# Nanobody Design Against a Bacterial DUF1805 Domain-Containing Protein

The target is a bacterial DUF1805 domain-containing protein.

Target sequence: MSVDLSAFQQVRIELKRPLLMLVGSQGMLACGYLNPATFEKTGEAIAIVSGVSSFEDMRGTVISAVSPAAVALGVTPGMTGEEALQRFV

Starting nanobody, numbered sequentially along the chain: QVQLVETGGGLVQPGGSLRLSCTASGFTSGIYYMTWYRQAPGKQRELVAVIPTKDDRTNYTDSVRGRFTISRDNTKNMVYLQMNSLKPEDTAVYYCNVNADDSWGQGTQVTVSS

This is the structural model for those sequences.
Amino acid sequence: MSVDLSAFQQVRIELKRPLLMLVGSQGMLACGYLNPATFEKTGEAIAIVSGVSSFEDMRGTVISAVSPAAVALGVTPGMTGEEALQRFV
Amino acid sequence: QVQLVETGGGLVQPGGSLRLSCTASGFTSGIYYMTWYRQAPGKQRELVAVIPTKDDRTNYTDSVRGRFTISRDNTKNMVYLQMNSLKPEDTAVYYCNVNADDSWGQGTQVTVSS
């Protein structure tokens, strides 16, 4: 059961590899350009998926790192991006 | 200075068991989750298991689910990996990590061979 991406702010910036973010009301799923440690200070929930080139790639990719606020929402490394999106919507 | 020390590896026959331990020290910020990774020769390091420090919502890579169990002792900043029904494919250096930090220990070698 896939989450509706229209519920997220979709950010794509064309760099040598695309910078990708799906920003929901509770947290965001982002590509490997971002570091969750930055978001410790802001208290924001972020989960990182690496090696992605589209928003659809992000759904199927395994999360490699998360911020403390993401852990509080039940999002940890080893989950898929889709599972994180369901908690961040 | 962050230090991670892995112990408990060794040589074991297929079907056997091992229990790995990891001690984490030198952190200036909180530990939110602890993980085990492994790296077989010629392969990239892969996530094996994860445990949050404030709840028991553990997760595992599919190839070890049902055979490995991650657990923790928050009072000692220790994480454990109970490995049962070991297979030759589990042969690797095992590393623990906290918060997906860039600091790594030396790891502990696990060899499953008949």

None of these binders has been made or assayed, so all structures and outcomes are computed predictions.

## CDR1 and CDR2 at the target's V66, P68 and V71

The first variant combines Y33F in CDR1 with T53S in CDR2 and is predicted to impair binding greatly. The binder's Y33 hydrogen-bonds to the backbone of target V66 and packs against V66, V71 and P77, whereas its T53 has no steady contact. The variant has no reliable pose. Phenylalanine keeps the ring but cannot donate a side-chain hydrogen bond, a plausible cause, although T53S may contribute.

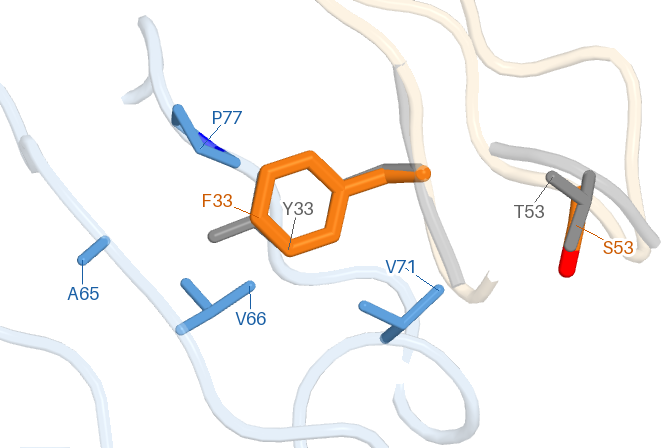
Y33F and T53S laid onto the earlier pose near target V66, V71 and P77, with old side chains gray, new ones orange and target residues blue. The close-ups each come from a single predicted structure, whose polar contacts are dashed; the text follows the consensus of the predictions, so the two can differ.

With P52N and R57S, both in CDR2, the modelled interface deteriorates. The binder's P52 only grazes target V71 and T76, and its R57 brushes the stretch from V71 to G74. Such faint contacts do not explain why the variant lacks a dependable pose.

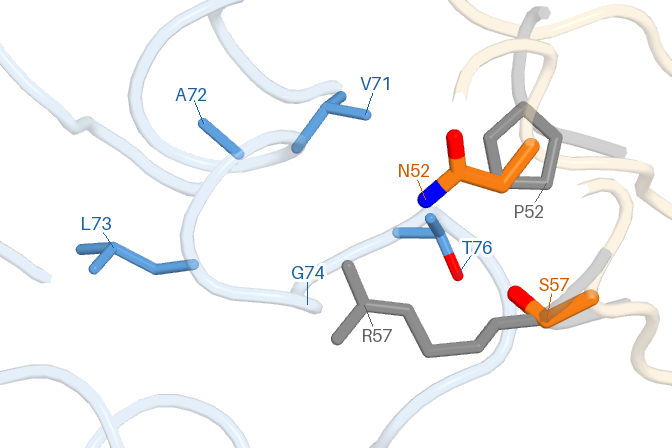
P52N and R57S beside target V71, A72, L73, G74 and T76.

Y33W together with R57T underperforms by a wide margin in silico, and cannot be placed with confidence. Tryptophan can donate a hydrogen bond, but its larger ring may not fit where tyrosine reaches the backbone of target V66. The effect of shortening the binder's R57 cannot be separated from this.

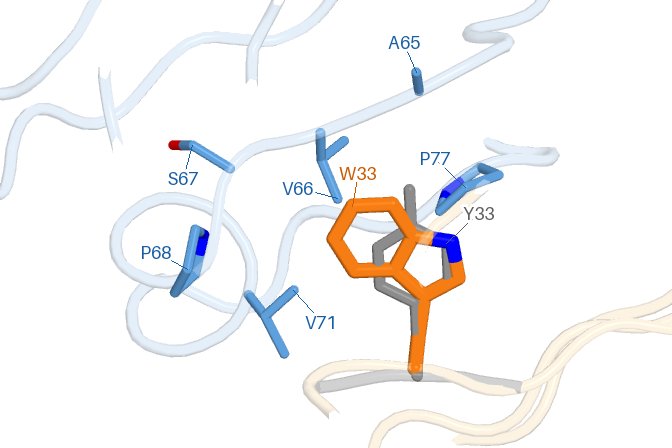
Y33W laid onto the earlier pose near target V66, P68, V71 and P77.

The pairing of Y32S in CDR1 with P52V is predicted to improve binding, and it becomes the working design. Serine gives up the tyrosine's hydrogen bond and packing with target E40 but still touches P68, while valine grazes V71 and T76 as proline did.

The pose also shifts. The binder's S29 now hydrogen-bonds to target E40, its framework residue Y37 bonds to the backbone of target S64, and its N59 packs against G78. Binder V50 loses target T76, and binder A100 loses A65. The gain may come from this reseating, since neither replaced residue acquires a contact.

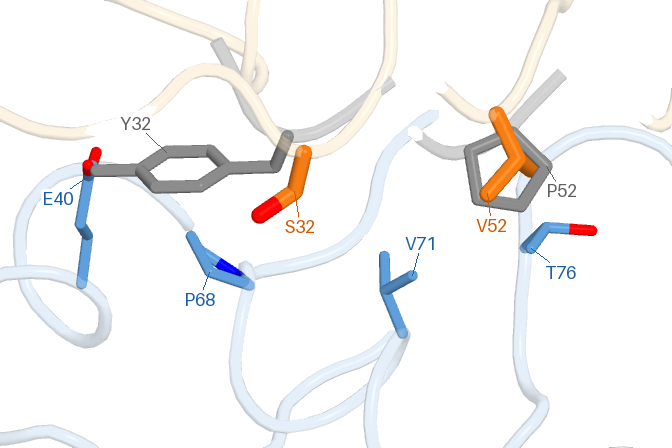
Y32S and P52V beside target E40, P68, V71 and T76.

## The binder's surface facing P77 and V66

V50L in CDR2 and N99H in CDR3 make the modelled interface deteriorate sharply. In the working design, binder V50 rests on target P77, and binder N99 lies at the edge of E40, V66 and P68. Both replacements add bulk, which may crowd the interface, but no credible pose emerges to show it.

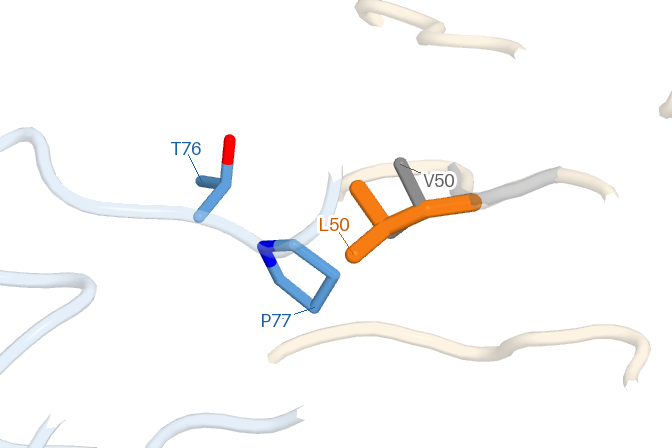
V50L laid onto the earlier pose next to target T76 and P77.

Combining V50W with N99Q is predicted to impair binding severely, with no settled pose. An indole ring needs far more room than the valine that meets target P77, and glutamine extends the amide at binder position 99. Either could force the surfaces apart.

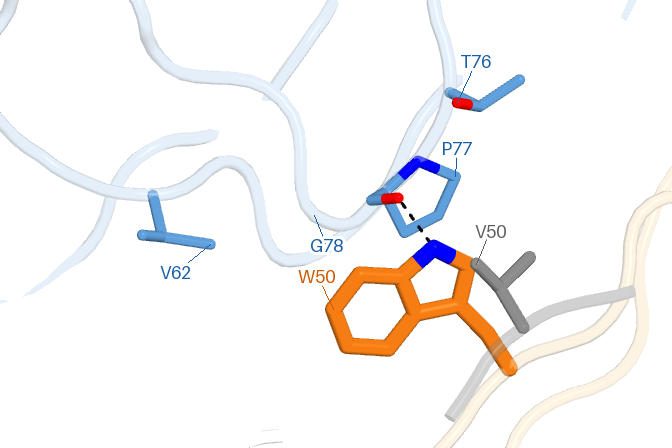
V50W near target V62, T76, P77 and G78.

A variant with the adjacent CDR1 replacements S32L and Y33D underperforms badly in silico, and its placement is uncertain. Leucine enlarges the small residue touching target P68. Aspartate removes the ring that covers target V66, V71 and P77, and offers a negative charge in place of a hydrogen-bond donor, probably a poor match for this largely nonpolar patch.

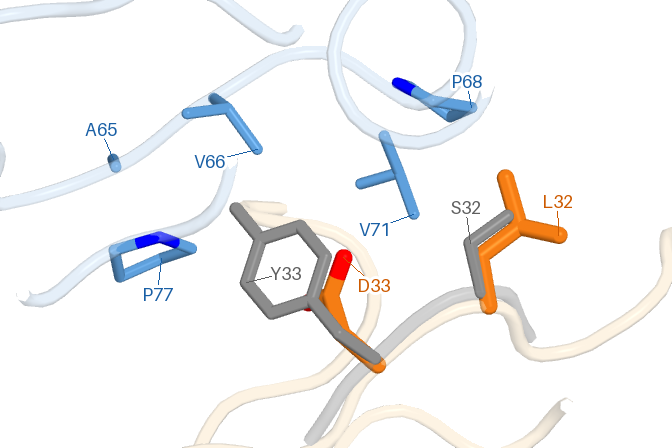
Y33D and S32L laid onto the earlier pose near target V66, P68, V71 and P77.

When V50W is paired with N99Y, the modelled interface deteriorates greatly. No trustworthy pose is found with these large rings replacing the valine on target P77 and the asparagine near E40. Crowding is a reasonable inference, but binder positions 50 and 99 have been enlarged together each time, so neither can be singled out.

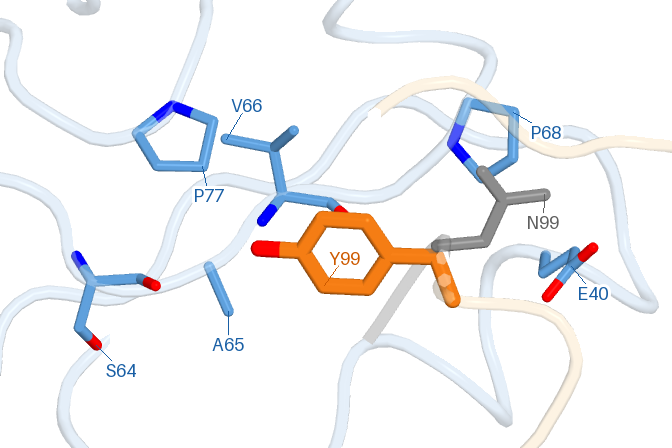
N99Y laid onto the earlier pose near target E40, V66 and P68.

Y33H with N59K in CDR2 outperforms the working design by a wide margin in silico and takes its place. Histidine preserves the hydrogen bond to the backbone of target V66 and the packing on V66 and V71, while exchanging P77 for P68. Lysine keeps the contact with target G78 and extends to M79.

Elsewhere, binder V52 settles against target V71 and binder N99 against E40. The binder's S29 loses its bond to E40, and its D101 comes close to that like-charged residue. A compact ring that can still donate a hydrogen bond may suit position 33 better than phenylalanine, tryptophan or aspartate, though the gain cannot be divided between H33 and K59.

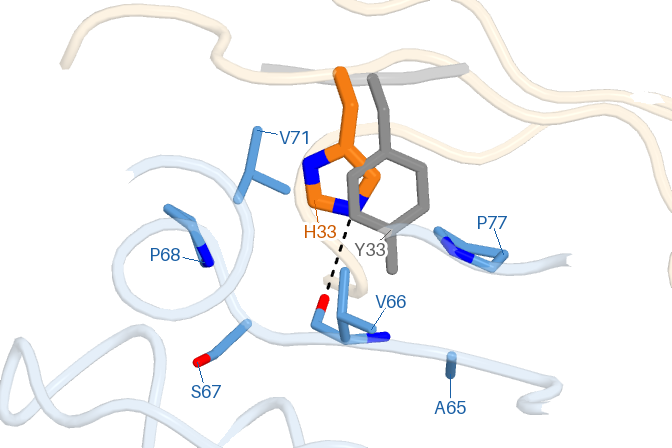
Y33H beside target V66, P68, V71 and P77.

## CDR3 at the P36–K41 helix, and CDR2 at G78

K59I and the CDR3 replacement D101E are predicted to impair binding heavily, leaving no reliable pose. Branched isoleucine may be unable to follow the lysine's path along target G78 and M79. Glutamate, meanwhile, retains the negative charge of binder D101, which packs against target E40, so any repulsion could persist.

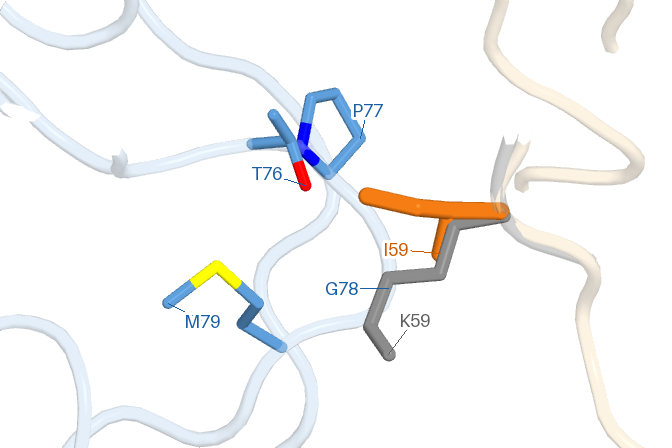
K59I laid onto the earlier pose near target P77, G78 and M79.

With V52S and D101P, the modelled interface deteriorates drastically, and the binder's position becomes uncertain. Serine removes the nonpolar branch that meets target V71. Proline eliminates the charge next to target E40 but also constrains the CDR3 backbone, so this variant does not show whether removing the charge alone would help.

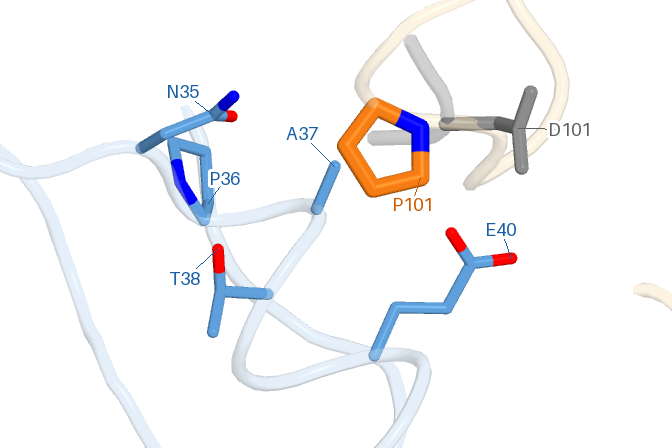
D101P laid onto the earlier pose near target N35, P36, A37 and E40.

The variant carrying K59S and, in CDR3, D102E underperforms markedly in silico. Serine only skims target P77 and G78, losing the lysine's reach to M79. Binder D102 hydrogen-bonds to target N35 and packs on A37, but the longer glutamate keeps only the packing. Binder H33 also loses target P68, and binder D101 its packing on E40. A new hydrogen bond from binder N99 to E40 apparently fails to compensate.

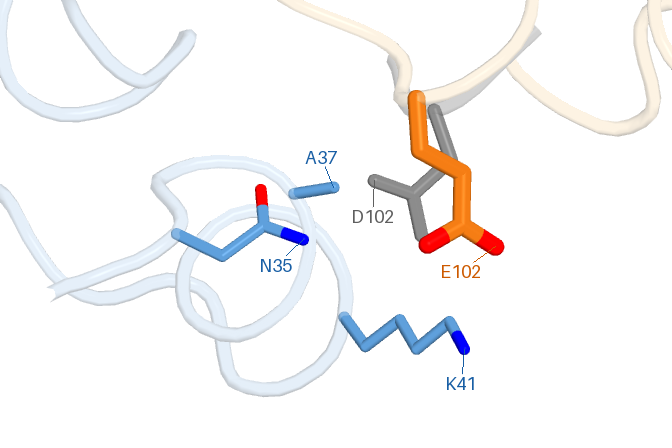
D102E beside target N35, A37 and K41.

T35D in CDR1, combined with D102K, is predicted to impair binding greatly and yields no dependable pose. The binder's T35 has no steady target contact, so any harm from a charge there may be indirect. Lysine at 102 removes the carboxylate that bonds to target N35 and could bring a positive charge near target K41.

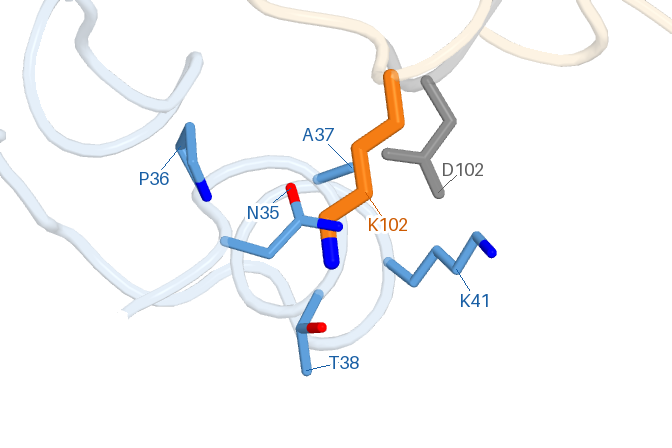
D102K laid onto the earlier pose near target N35, A37 and K41.

Introducing A100I and D101E into CDR3 causes the modelled interface to deteriorate steeply. Binder A100 touches target P36, and isoleucine adds E40 and A65. Glutamate stays near the like charge of E40 but no longer packs against it. Binder N99 gains a hydrogen bond to E40, while binder H33 loses target P68. The extra packing at position 100 thus brings no net benefit, perhaps because the enlarged loop disturbs the neighbouring fit.

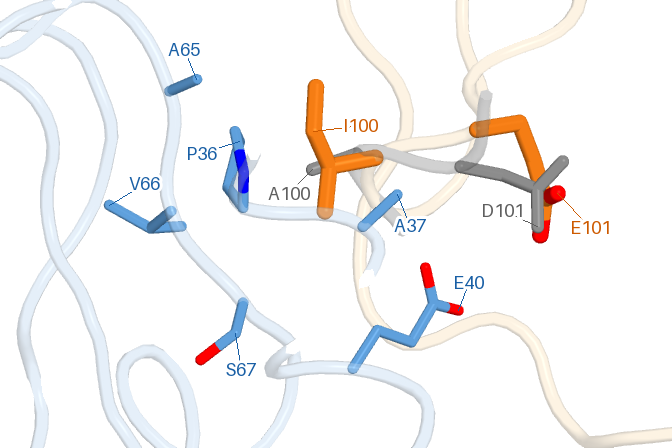
A100I and D101E beside target P36, A37, E40 and A65.

## The CDR loops around P36, P68, V71 and P77

V50L with V52S underperforms severely in silico and cannot be positioned reliably. The replacements alter the binder valines resting on target P77 and V71, making the first longer and the second smaller and polar. Both appeared in earlier variants that fared poorly, which suggests that this surface prefers compact, branched side chains, although neither is tested alone.

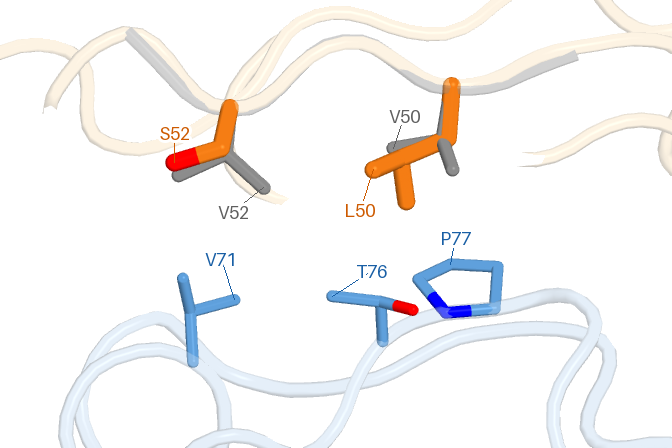
V50L and V52S laid onto the earlier pose near target V71, T76 and P77.

The CDR1 replacements S32G and T35S are predicted to impair binding drastically, with no convincing pose. Glycine removes the side chain touching target P68 and may loosen the backbone beside binder H33. Serine takes a methyl group from a binder position with no steady target contact. These modest contact changes do not readily explain so large a loss.

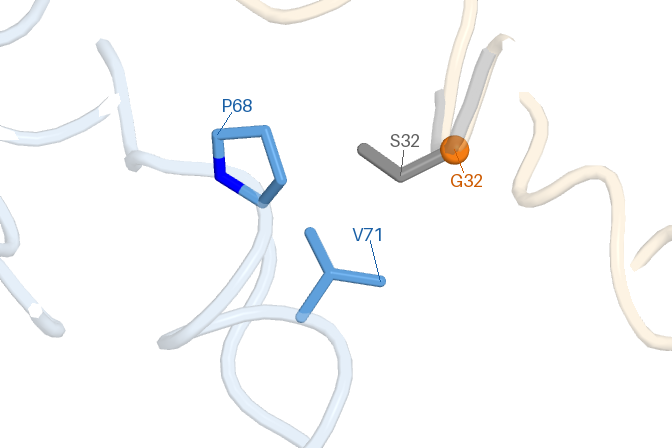
S32G laid onto the earlier pose near target P68 and V71.

For T35F combined with A100P, the modelled interface deteriorates greatly, and the pose is unresolved. Phenylalanine adds considerable bulk at binder position 35, while proline restricts CDR3 where alanine meets target P36. Either might distort the binding surface.

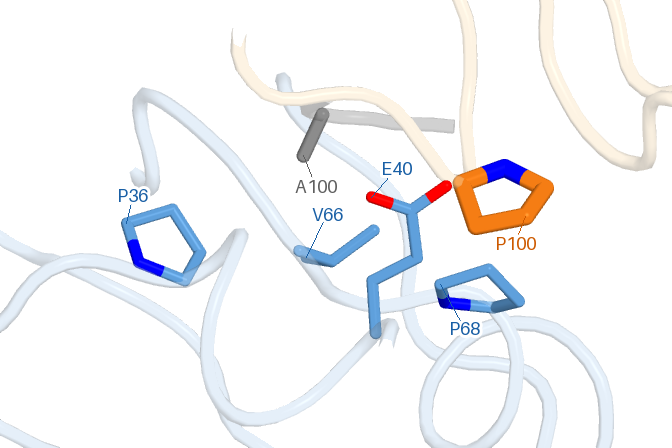
A100P laid onto the earlier pose near target P36, E40, V66 and P68.

A variant with V52I and D102I underperforms in silico. Isoleucine at 52 keeps target V71 and adds T76. At 102 it still packs on target A37 but cannot hydrogen-bond to N35. That bond is also missing with glutamate and unconfirmed with lysine, which supports its importance without isolating it.

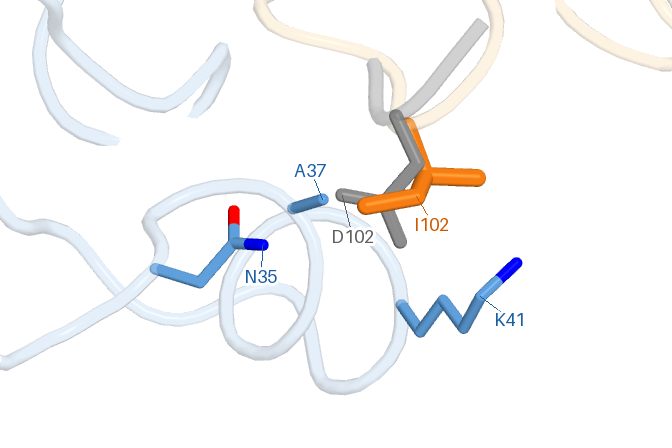
D102I beside target N35, A37 and K41.

V50T with R57Y leaves predicted binding essentially unchanged, so the working design is retained. Threonine, close to valine in size and branching, still rests on target P77. Tyrosine packs against target T76, which arginine only brushed along with V71, and binder H33 regains P77. Alongside the leucine and tryptophan variants, this suggests that shape matters more at position 50 than strict hydrophobicity.

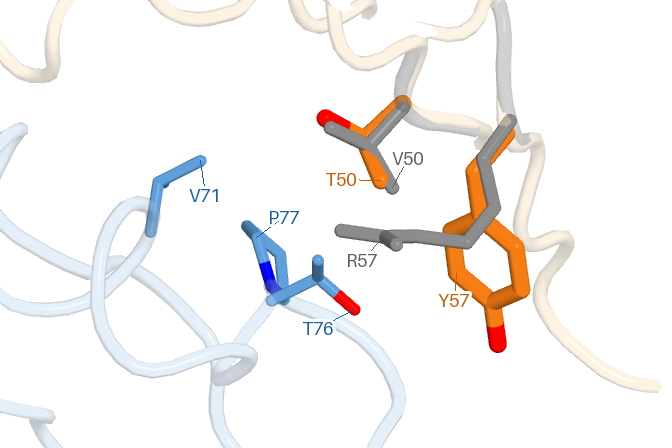
V50T and R57Y beside target V71, T76 and P77.

## What the target wants from a binder

The best design carries Y32S, Y33H, P52V and N59K. It far outperforms the starting nanobody in silico, and its interface is modelled with confidence.

Best design: QVQLVETGGGLVQPGGSLRLSCTASGFTSGISHMTWYRQAPGKQRELVAVIVTKDDRTKYTDSVRGRFTISRDNTKNMVYLQMNSLKPEDTAVYYCNVNADDSWGQGTQVTVSS

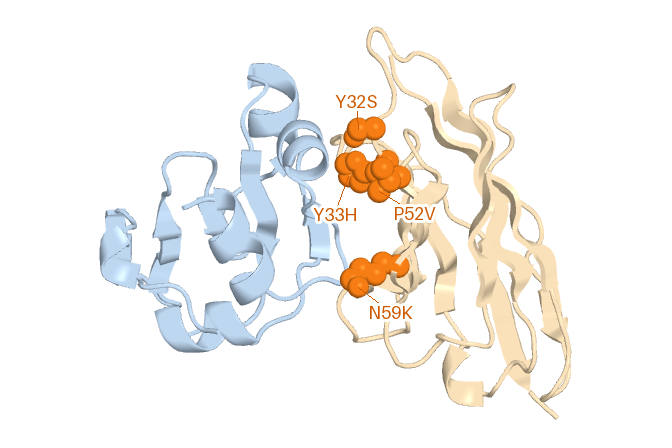
The whole final complex, with the target pale blue, the binder pale orange and side chains that differ from the start as orange spheres.

Because replacements always come in pairs, preferences at single positions remain inferences. The predictions favor hydrogen bonds to the target's exposed strand backbone, from binder H33 to V66 and from binder Y37 to S64. Position 33 appears to need a modestly sized ring with a donor, which also covers target P68 and V71.

Around these bonds, the predictions favor compact packing: binder serine 32 on target P68, valine 52 on V71, and valine or threonine 50 beside L47 on P77. A long, flexible lysine at 59 reaches target G78 and M79, and position 57 accepts arginine or tyrosine. In CDR3, the favored residues are asparagine 99 against target E40 and P68, alanine 100 against P36, and aspartate 102, which bonds to target N35 and packs on A37. Binder D101 remains near the like charge of target E40, but neither variant type tried there, glutamate or proline, does better.

The predictions disfavor phenylalanine, tryptophan or aspartate at binder position 33, added bulk at 50, 99 and 100, serine at 52, and proline at 100 or 101. They also argue against replacing the binder's S32, T35, K59 or D102, since every variant that does so is predicted to bind less well.